Designing a minibinder against bacterial 2-amino-4-hydroxy-6-hydroxymethyldihydropteridine pyrophosphokinase

A tryptophan on one of the target's helices is the landmark of this site, with acidic side chains nearby and a strand running alongside. The target, 2-amino-4-hydroxy-6-hydroxymethyldihydropteridine pyrophosphokinase, is an enzyme of bacterial folate synthesis, and the binder has 64 residues. Nothing here was measured: the structures and the changes in binding all come from computation.

Target sequence: MRPDDPVRAFVGLGGNEGDVEITLTEALWAVDALPQTSIRRQSAVYRTPAWGRTDQPDFLNAVVELQTRMVPRVLLDALMEIEQRFGRVRRAEDRWGPRVLDLDLLIYGEETLDEPGLNLPHPRLHERAFVLVPLAEIAPDLVVPGRGKVRDLLAAVDATGIEAIP

Starting binder: LPKDFKNKNLSEEEYEERDKIIMEFLIPGLRSGRFIEIKKAFLDLSVEEFREVAEAYRKYKRKQ

The two are predicted to dock like this:
């Protein structure tokens, strides 16, 4: 059943292959065009060093807050469809290569879900500085269900080297 | 929410120019978290208004 009022949801965006800023912009255009969905807030874009992989470009990451009437499964499927548009062509030589576009459903209202392919809050969100930094910019006092405040989660991780691009 | 531009029935060259201009504004807007503000400004332009913007933009690029 669709919610009667829009729900706050948070989506992480990232990539380090190709014209990443163009890709992220096109991805946000597609997200804002989803049925019954609009972007409410957007973080700056942050550069993240490629941890443990010295021969890869740095990642660019951002987080957006949506308002949506799409239910969690429908929203996730729509995000995966957008992600696939940018990664539809993969060659064998790219098996360990850079990522064109990642879209992660991070939070959907106060929902706690643990279903095949749908886990909310995103199970790795509290460990990922490249999510927490932009998320804390736009929602520092947001309580992540079962985990605590975004501000506190950020303080518990190493965010060294993550900086907003000018 | 409506996502379509008011500026329709452009030539192929005009659509290509439109997309180029929009992306040049949206990319810096993305960096600073102003994607929504900038997108709305372009969505609300009429064909005539967009053509005025495109002319001004061409003059700006020639000066760089």
């Amino acid at each position: 059943m669709r919610p009667d009022d829009p729900v706050r949801a948070f989506v992480g965006l990232g990539g380090n292959e190709g014209d990443v800023e163009i890709t992220l912009t096109e991805a946000l255009w597609a997200v804002d065009a989803l049925p019954q969905t609009s972007i409410r807030r957007q973080s700056a874009v942050y550069r993240t060093p490629a941890w443990g992989r010295t021969d890869q470009p740095d990642f660019l990451n951002a987080v957006v807050e949506l308002q949506t009437r799409m239910v969690p499964r429908v929203l996730l499927d729509a995000l995966m469809e957008i992600e696939q548009r940018f990664g539809r062509v993969r060659r064998a030589e790219d098996r360990w290569g850079p990522r064109v576009l990642d879209l992660d459903l991070l939070i959907y209202g106060e929902e706690t879900l643990d279903e095949p392919g749908l886990n909310l809050p995103h199970p790795r969100l509290h460990e990922r500085a490249f999510v927490l930094v932009p998320l804390a910019e736009i929602a520092p006092d947001l309580v992540v269900p079962g985990r605590g405040k975004v501000r506190d989660l950020l303080a518990a991780v190493d965010a060294t080297g993550i900086e907003a691009i000018p | 929410l409506p996502k379509d531009f008011k500026n329709k029935n452009l030539s192929e060259e005009e659509y290509e120019e439109r997309d180029k201009i929009i992306m040049e504004f949206l990319i810096p807007g993305l960096r600073s978290g102003r994607f929504i503000e900038i997108k709305k400004a372009f969505l609300d332009l009429s064909v005539e208004e967009f053509r005025e913007v495109a002319e001004a933009y061409r003059k700006y690029k020639r000066k760089q």

The tryptophan is target W29. At the start, the binder's first helix lays I22, M23, L26 and I27 along the target helix, while L30 and R31 reach target Q42, V45 and E21. From the second helix, F35 and K39 meet target W29, and I36 touches target I39. Each variant is compared with the parent, meaning the best design so far. Residues belong to the binder unless labelled as the target's.

1. G33K is predicted to impair binding severely. G33 sits in the loop between the first two helices and only grazes target Q42, S43 and A44. With lysine there, no reliable bound arrangement emerges. The turn may need glycine's backbone freedom, or there may be no room for a side chain.

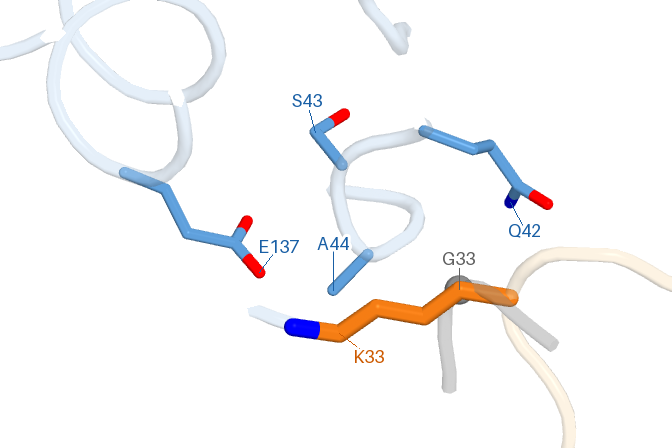
G33K on the parent's pose near target Q42, S43 and A44, with the old side chain gray, the new one orange and target residues blue. Throughout, dashed lines are the polar contacts of just the one model drawn; the description keeps to bonds found in a majority of the models.

2. Together, K3M, I27L and R31G are predicted to impair binding. The complex can no longer be modelled with confidence. In the parent, K3 hardly reaches the target and I27 rests on target I22, while R31 forms a salt bridge with target E21 and hydrogen bonds to the backbone of target V45 and P166. Losing the arginine is the likeliest cause, though it is not tested alone.

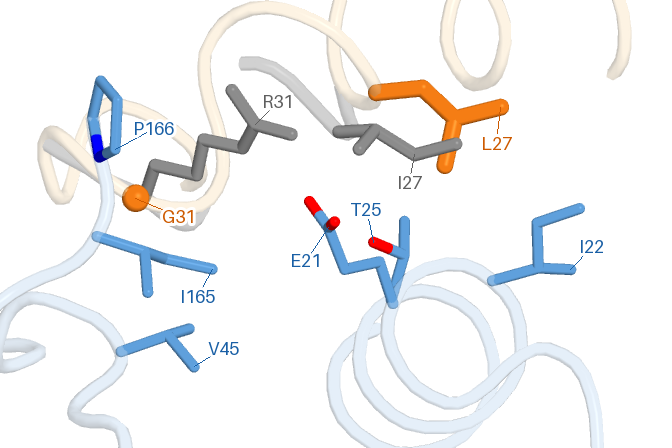
R31G and I27L with target E21, I22, V45, I165 and P166.

3. I36F probably impairs predicted binding. Isoleucine in the second helix packs against target I39, whereas phenylalanine only brushes it. The rigid ring seems to fit this strand surface less well than an aliphatic side chain.

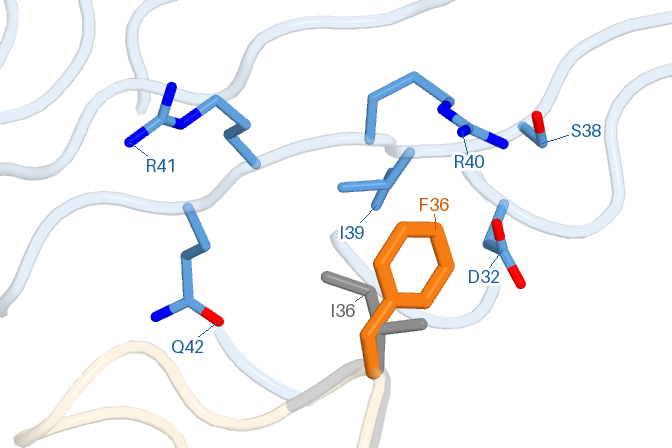
I36F beside target I39, R40 and R41.

4. L26Q is predicted to leave binding about the same. Leucine in the first helix touches target T25 and W29, and glutamine keeps only the tryptophan. Elsewhere, I36 gains target R41 and F35 loses target T25. Glutamine's methylenes may be enough to cover the indole. The parent keeps leucine.

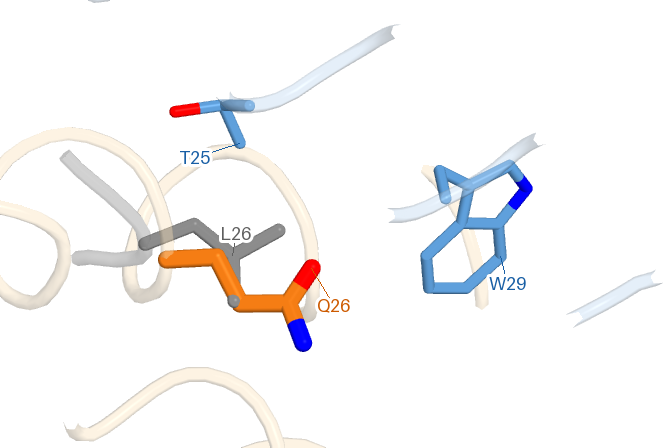
L26Q with target T25 and W29.

5. For A41S, the prediction is sharply impaired binding. A41, in the second helix, has no lasting contact with the target, yet the serine variant finds no dependable pose. The contacts do not explain this. Serine favors helices less than alanine does, so the binder's own fold may suffer.

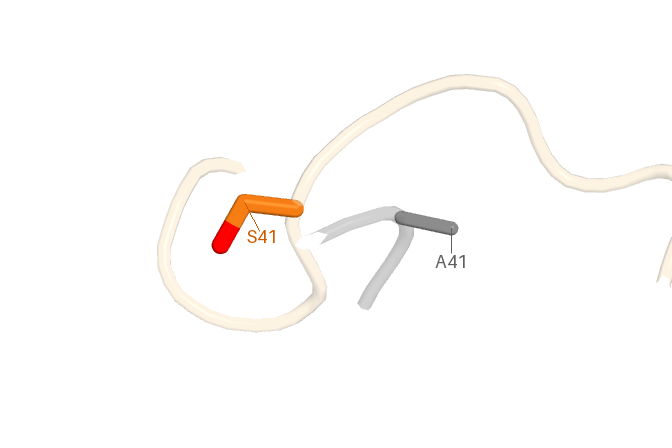
A41S on the parent's pose, with no target residue close enough to draw.

6. I36V is predicted to improve binding greatly. Valine keeps the contact with target I39 and adds target R40, while neighboring F35 gives up target T25 and gains target Q42. Being one carbon smaller may let the second helix settle against the strand in this pose. This variant becomes the parent.

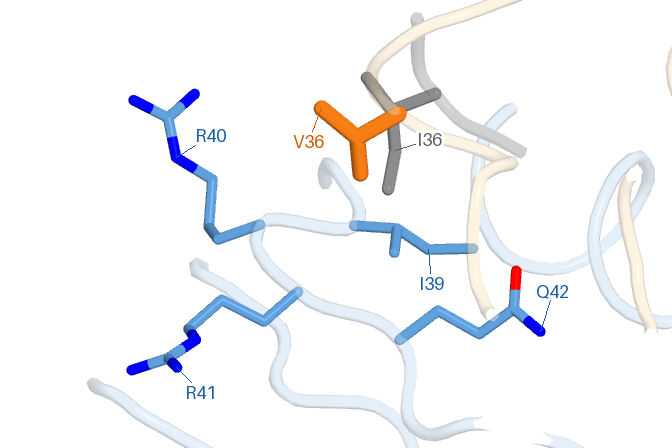
I36V against target I39, R40, R41 and Q42.

7. With L45I, predicted binding is impaired. Neither side chain at this loop position touches the target steadily, but L26 loses target T25 and K39 stops packing on target W29. The effect looks indirect, perhaps through a change in the loop's shape that this parent accommodates poorly. Leucine stays.

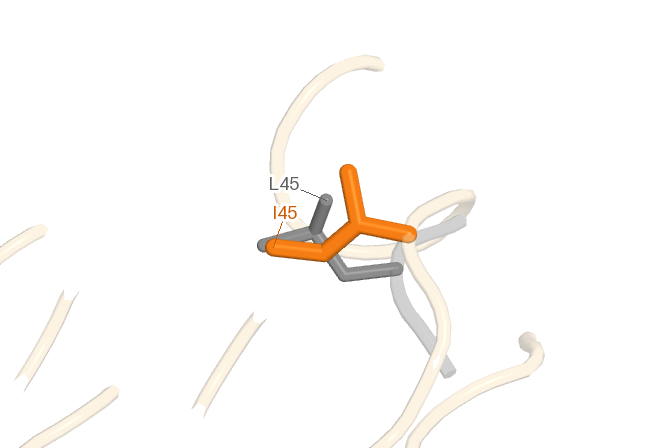
L45I, with no target residue near enough to be shown.

8. D19A, S46T and K61R in combination are predicted to improve binding. R61, in the third helix, forms a salt bridge with target D19, where lysine had no steady partner. A19 gives up the aspartate's contact with target W29, and T46 just reaches that ring. The pose shifts: I22 and M23 leave target W29, I27 meets target E21, and L30 meets target T25. The new charge pair is a plausible contributor, but its share cannot be separated. All three substitutions carry forward.

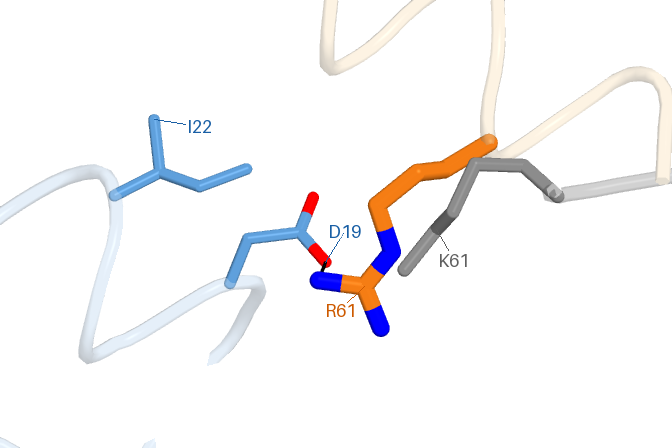
K61R with target D19 and I22, the old binder laid onto the new pose.

9. M23Y, R34L and T46I are predicted to impair binding heavily. No credible complex is found. In the parent, M23 lies on target I22 and T25, while R34 skims target Q42 and T46 skims target W29. A stiff tyrosine may not fit where flexible methionine does, though either of the other substitutions could be responsible.

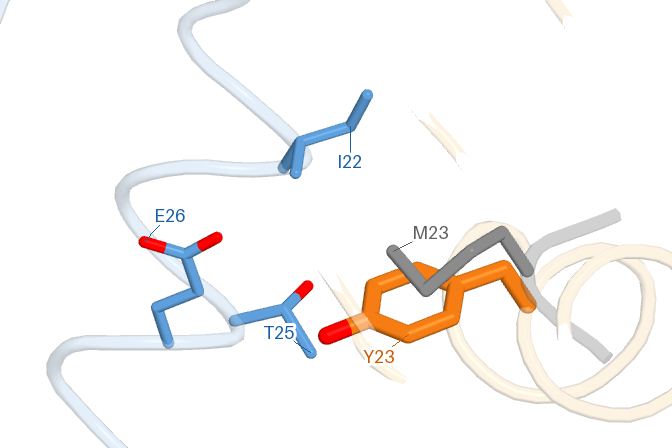
M23Y near target I22, T25 and E26.

10. Reverting with V36I makes essentially no difference to predicted binding. Valine now touches target D32 and I39, and isoleucine keeps both and adds target L28. Valine's earlier advantage therefore seems to depend on context, and the shifted pose may have room for either. The parent retains valine.

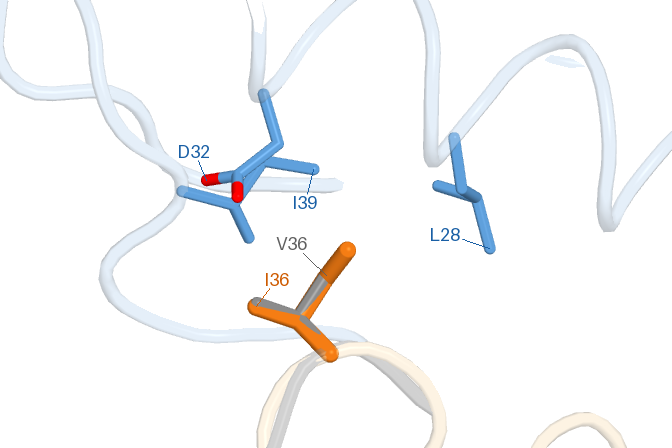
V36I with target L28, D32 and I39.

11. R34Y, F35Y and R61P are predicted to impair binding by a wide margin. Y35 hydrogen bonds to target D32 and adds packing on target I39 and Q42, but loses target T25. Y34 grazes target Q42 as arginine did. P61 loses the salt bridge to target D19 and puts a helix breaker in the third helix. The pose moves, drawing P2, F5 and I22 onto target W29 and pulling I27 and L30 off target E21. The new contacts evidently do not make up for what is lost.

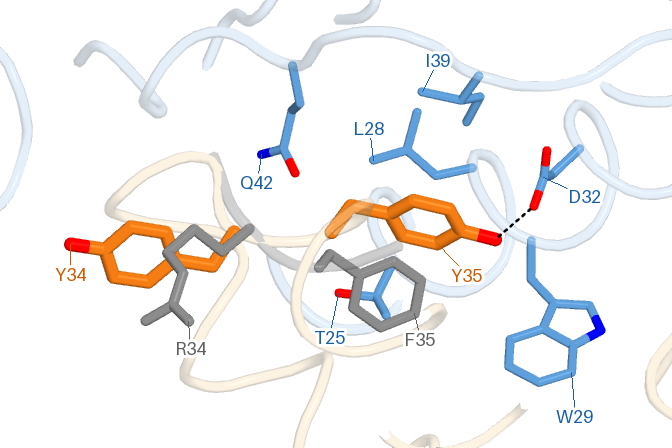
F35Y and R34Y with target L28, W29, D32, I39 and Q42.

12. A large impairment of binding is predicted for L30R, L43F and R58E. The variant has no trustworthy pose. L30 had packed among target E21, L24, T25 and V45, and L43 on target W29. R58 had hydrogen bonded to target T23 and paired with target E26. Arginine in a largely nonpolar niche and glutamate facing another glutamate are both plausible causes.

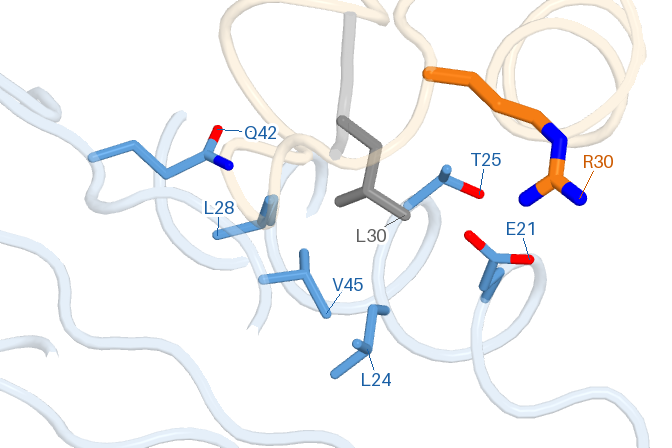
L30R on the parent's pose among target E21, L24, T25 and V45.

13. I27P is predicted to impair binding drastically. Proline loses isoleucine's packing on target E21, and L30 comes away from target E21 and L24, although F35 gains contacts around target D32, I39 and Q42. Proline lacks a backbone NH and here directly precedes P28, so it may distort the stretch of helix that positions L30.

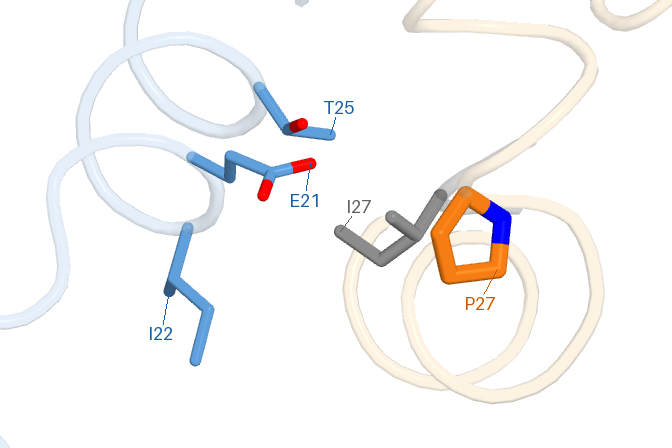
I27P near target E21, I22 and T25.

14. K39R, F50Y and R58L together are predicted to impair binding. R39 keeps the salt bridge to target D32 and the packing on target W29. Y50 preserves phenylalanine's contacts and adds a hydrogen bond to target T25. L58 packs on target D19 and I22 but cannot supply arginine's bonds to target T23 and E26. That loss is the most obvious suspect, though it is not isolated.

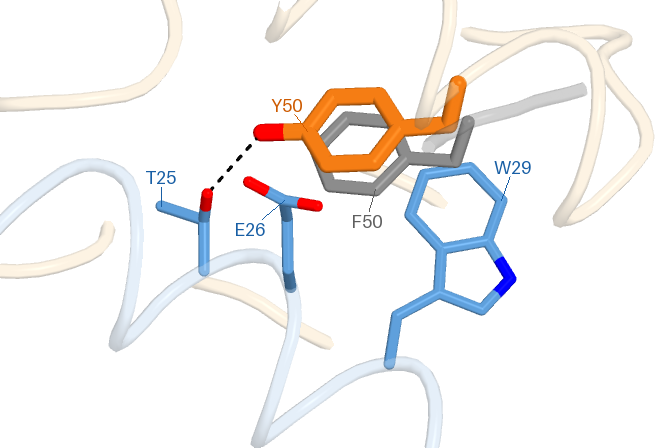
F50Y with target T25, E26 and W29.

15. Predicted binding is badly impaired by L30F, G33Y and R61Y. No convincing pose remains. Aromatic rings replace the well-packed leucine, the loop glycine beside target Q42 to A44, and the arginine paired with target D19. Since G33K fails on its own, replacing the glycine may be enough here too.

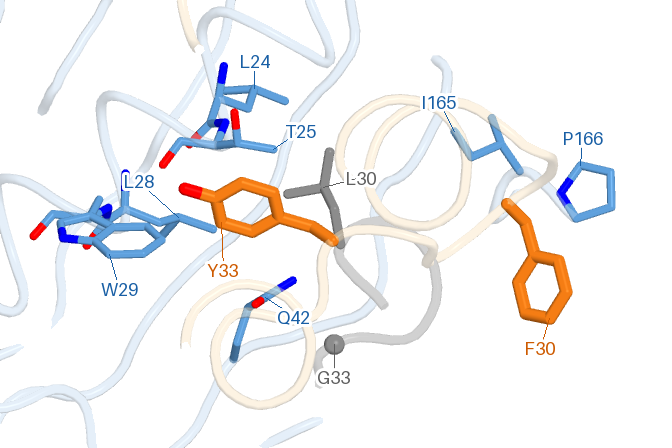
L30F and G33Y on the parent's pose near target L24, T25, L28 and Q42.

16. L30S, G33I and A54D are predicted to impair binding markedly. Again the binder cannot be placed reliably. Serine removes most of leucine's nonpolar surface, and isoleucine restricts the glycine turn. A54 had packed against target E26, so aspartate would bring like charges together. Any of these could account for the result.

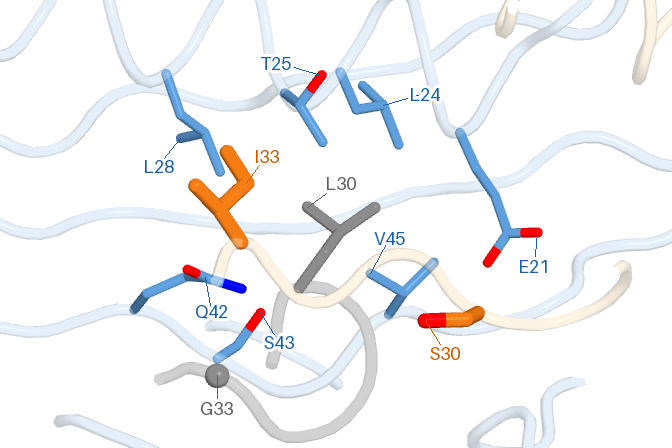
L30S and G33I on the parent's pose near target L24, T25, Q42 and S43.

17. M23V is predicted to impair binding. Methionine spans target I22 and T25, whereas valine scarcely reaches the former. L30 also loses target T25 and K39 stops packing on target D32, despite new contacts from L45 to target W29 and from V47 to target A30. This first-helix position appears to benefit from a long, flexible side chain.

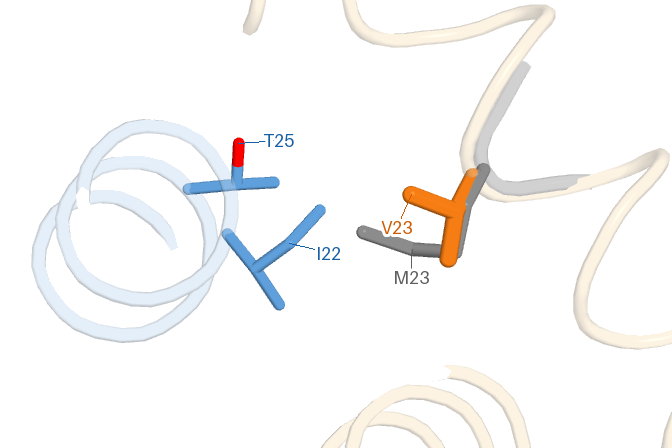
M23V with target I22 and T25.

18. L45I, F50M and R51S are jointly predicted to improve binding. R51 had sat near target R85, a like charge, and serine removes that pairing while hydrogen bonding to target E26. M50 keeps target W29 but drops target T25 and E26. I45 makes a backbone hydrogen bond to target W29 in place of leucine's packing. L26 and F35 gain packing, and L30 trades target E21, L24 and V45 for target L28. Relief of repulsion is an appealing explanation, but no substitution can be credited individually, and L45I alone was unfavorable in an earlier parent. All three are kept.

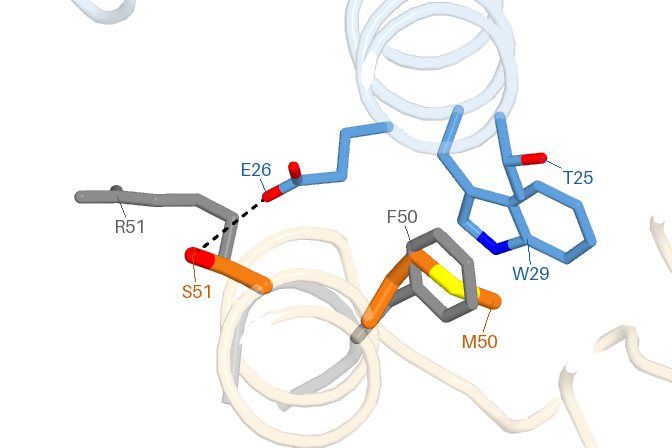
F50M and R51S with target T25, E26 and W29.

19. L30N, G33L and F35Y are predicted to impair binding profoundly. The modelling yields no secure pose. Asparagine puts a polar amide where L30 touches target T25 and L28, and tyrosine adds a hydroxyl where F35 sits among target L28, W29, D32, I39 and Q42. The loop glycine is also gone, as in several other variants that could not be placed.

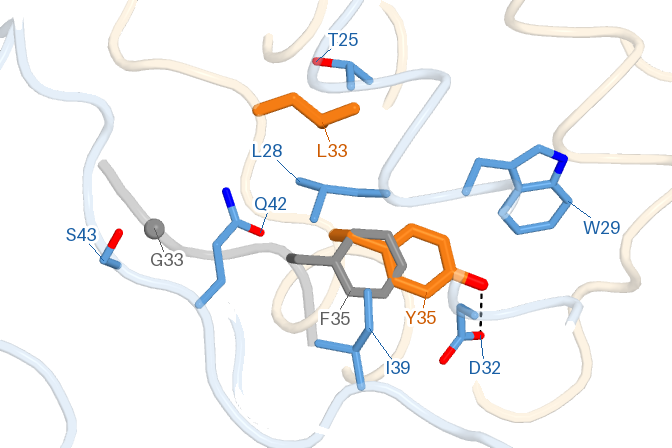
F35Y and G33L with target L28, W29, D32, Q42 and S43.

The best design overall is variant 18, which carries D19A, I36V, L45I, S46T, F50M, R51S and K61R. Its interface is modelled with confidence, and it is predicted to bind far better than the starting design.

Final binder: LPKDFKNKNLSEEEYEERAKIIMEFLIPGLRSGRFVEIKKAFLDITVEEMSEVAEAYRKYRRKQ

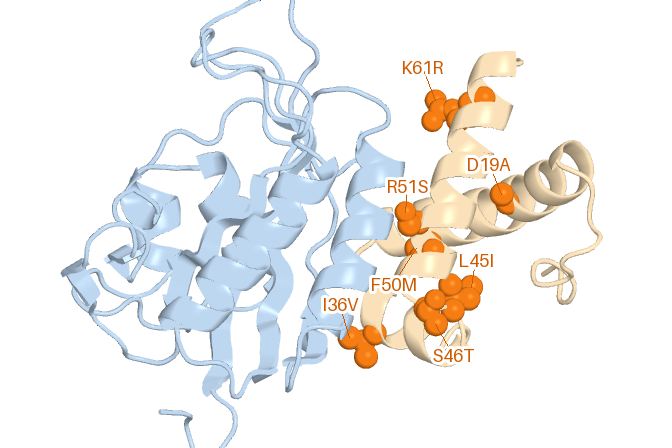
The whole final complex, with the target pale blue, the binder pale orange and side chains that differ from the start as orange spheres.

The predictions favor a binder that surrounds target W29 with mostly nonpolar surface, here from L26, F35, F42, M50 and the stem of K39, although position 26 tolerates glutamine. Along the target helix, they favor a long, flexible M23 and the retention of I27 and L30. Against target I39, position 36 suits a small branched aliphatic residue, with valine as good as or better than isoleucine.

Around that core, the favored design answers the target's acids with positive charges: R31 to target E21, K39 to target D32, R58 to target E26 and R61 to target D19. Small residues at 51 and 54 also meet target E26, and the backbones of L30, R31 and F35 hydrogen bond to target Q42 or V45. The evidence for these polar partners, and for L30 and F35, comes from combined substitutions, so their individual worth is uncertain.

The clearest things to avoid are replacing G33, putting proline at 27, shortening M23 to valine and changing A41 to serine, even though A41 makes no steady target contact. More tentatively, the predictions argue against a ring at 36, an acid facing target E26 and a positive charge beside target R85.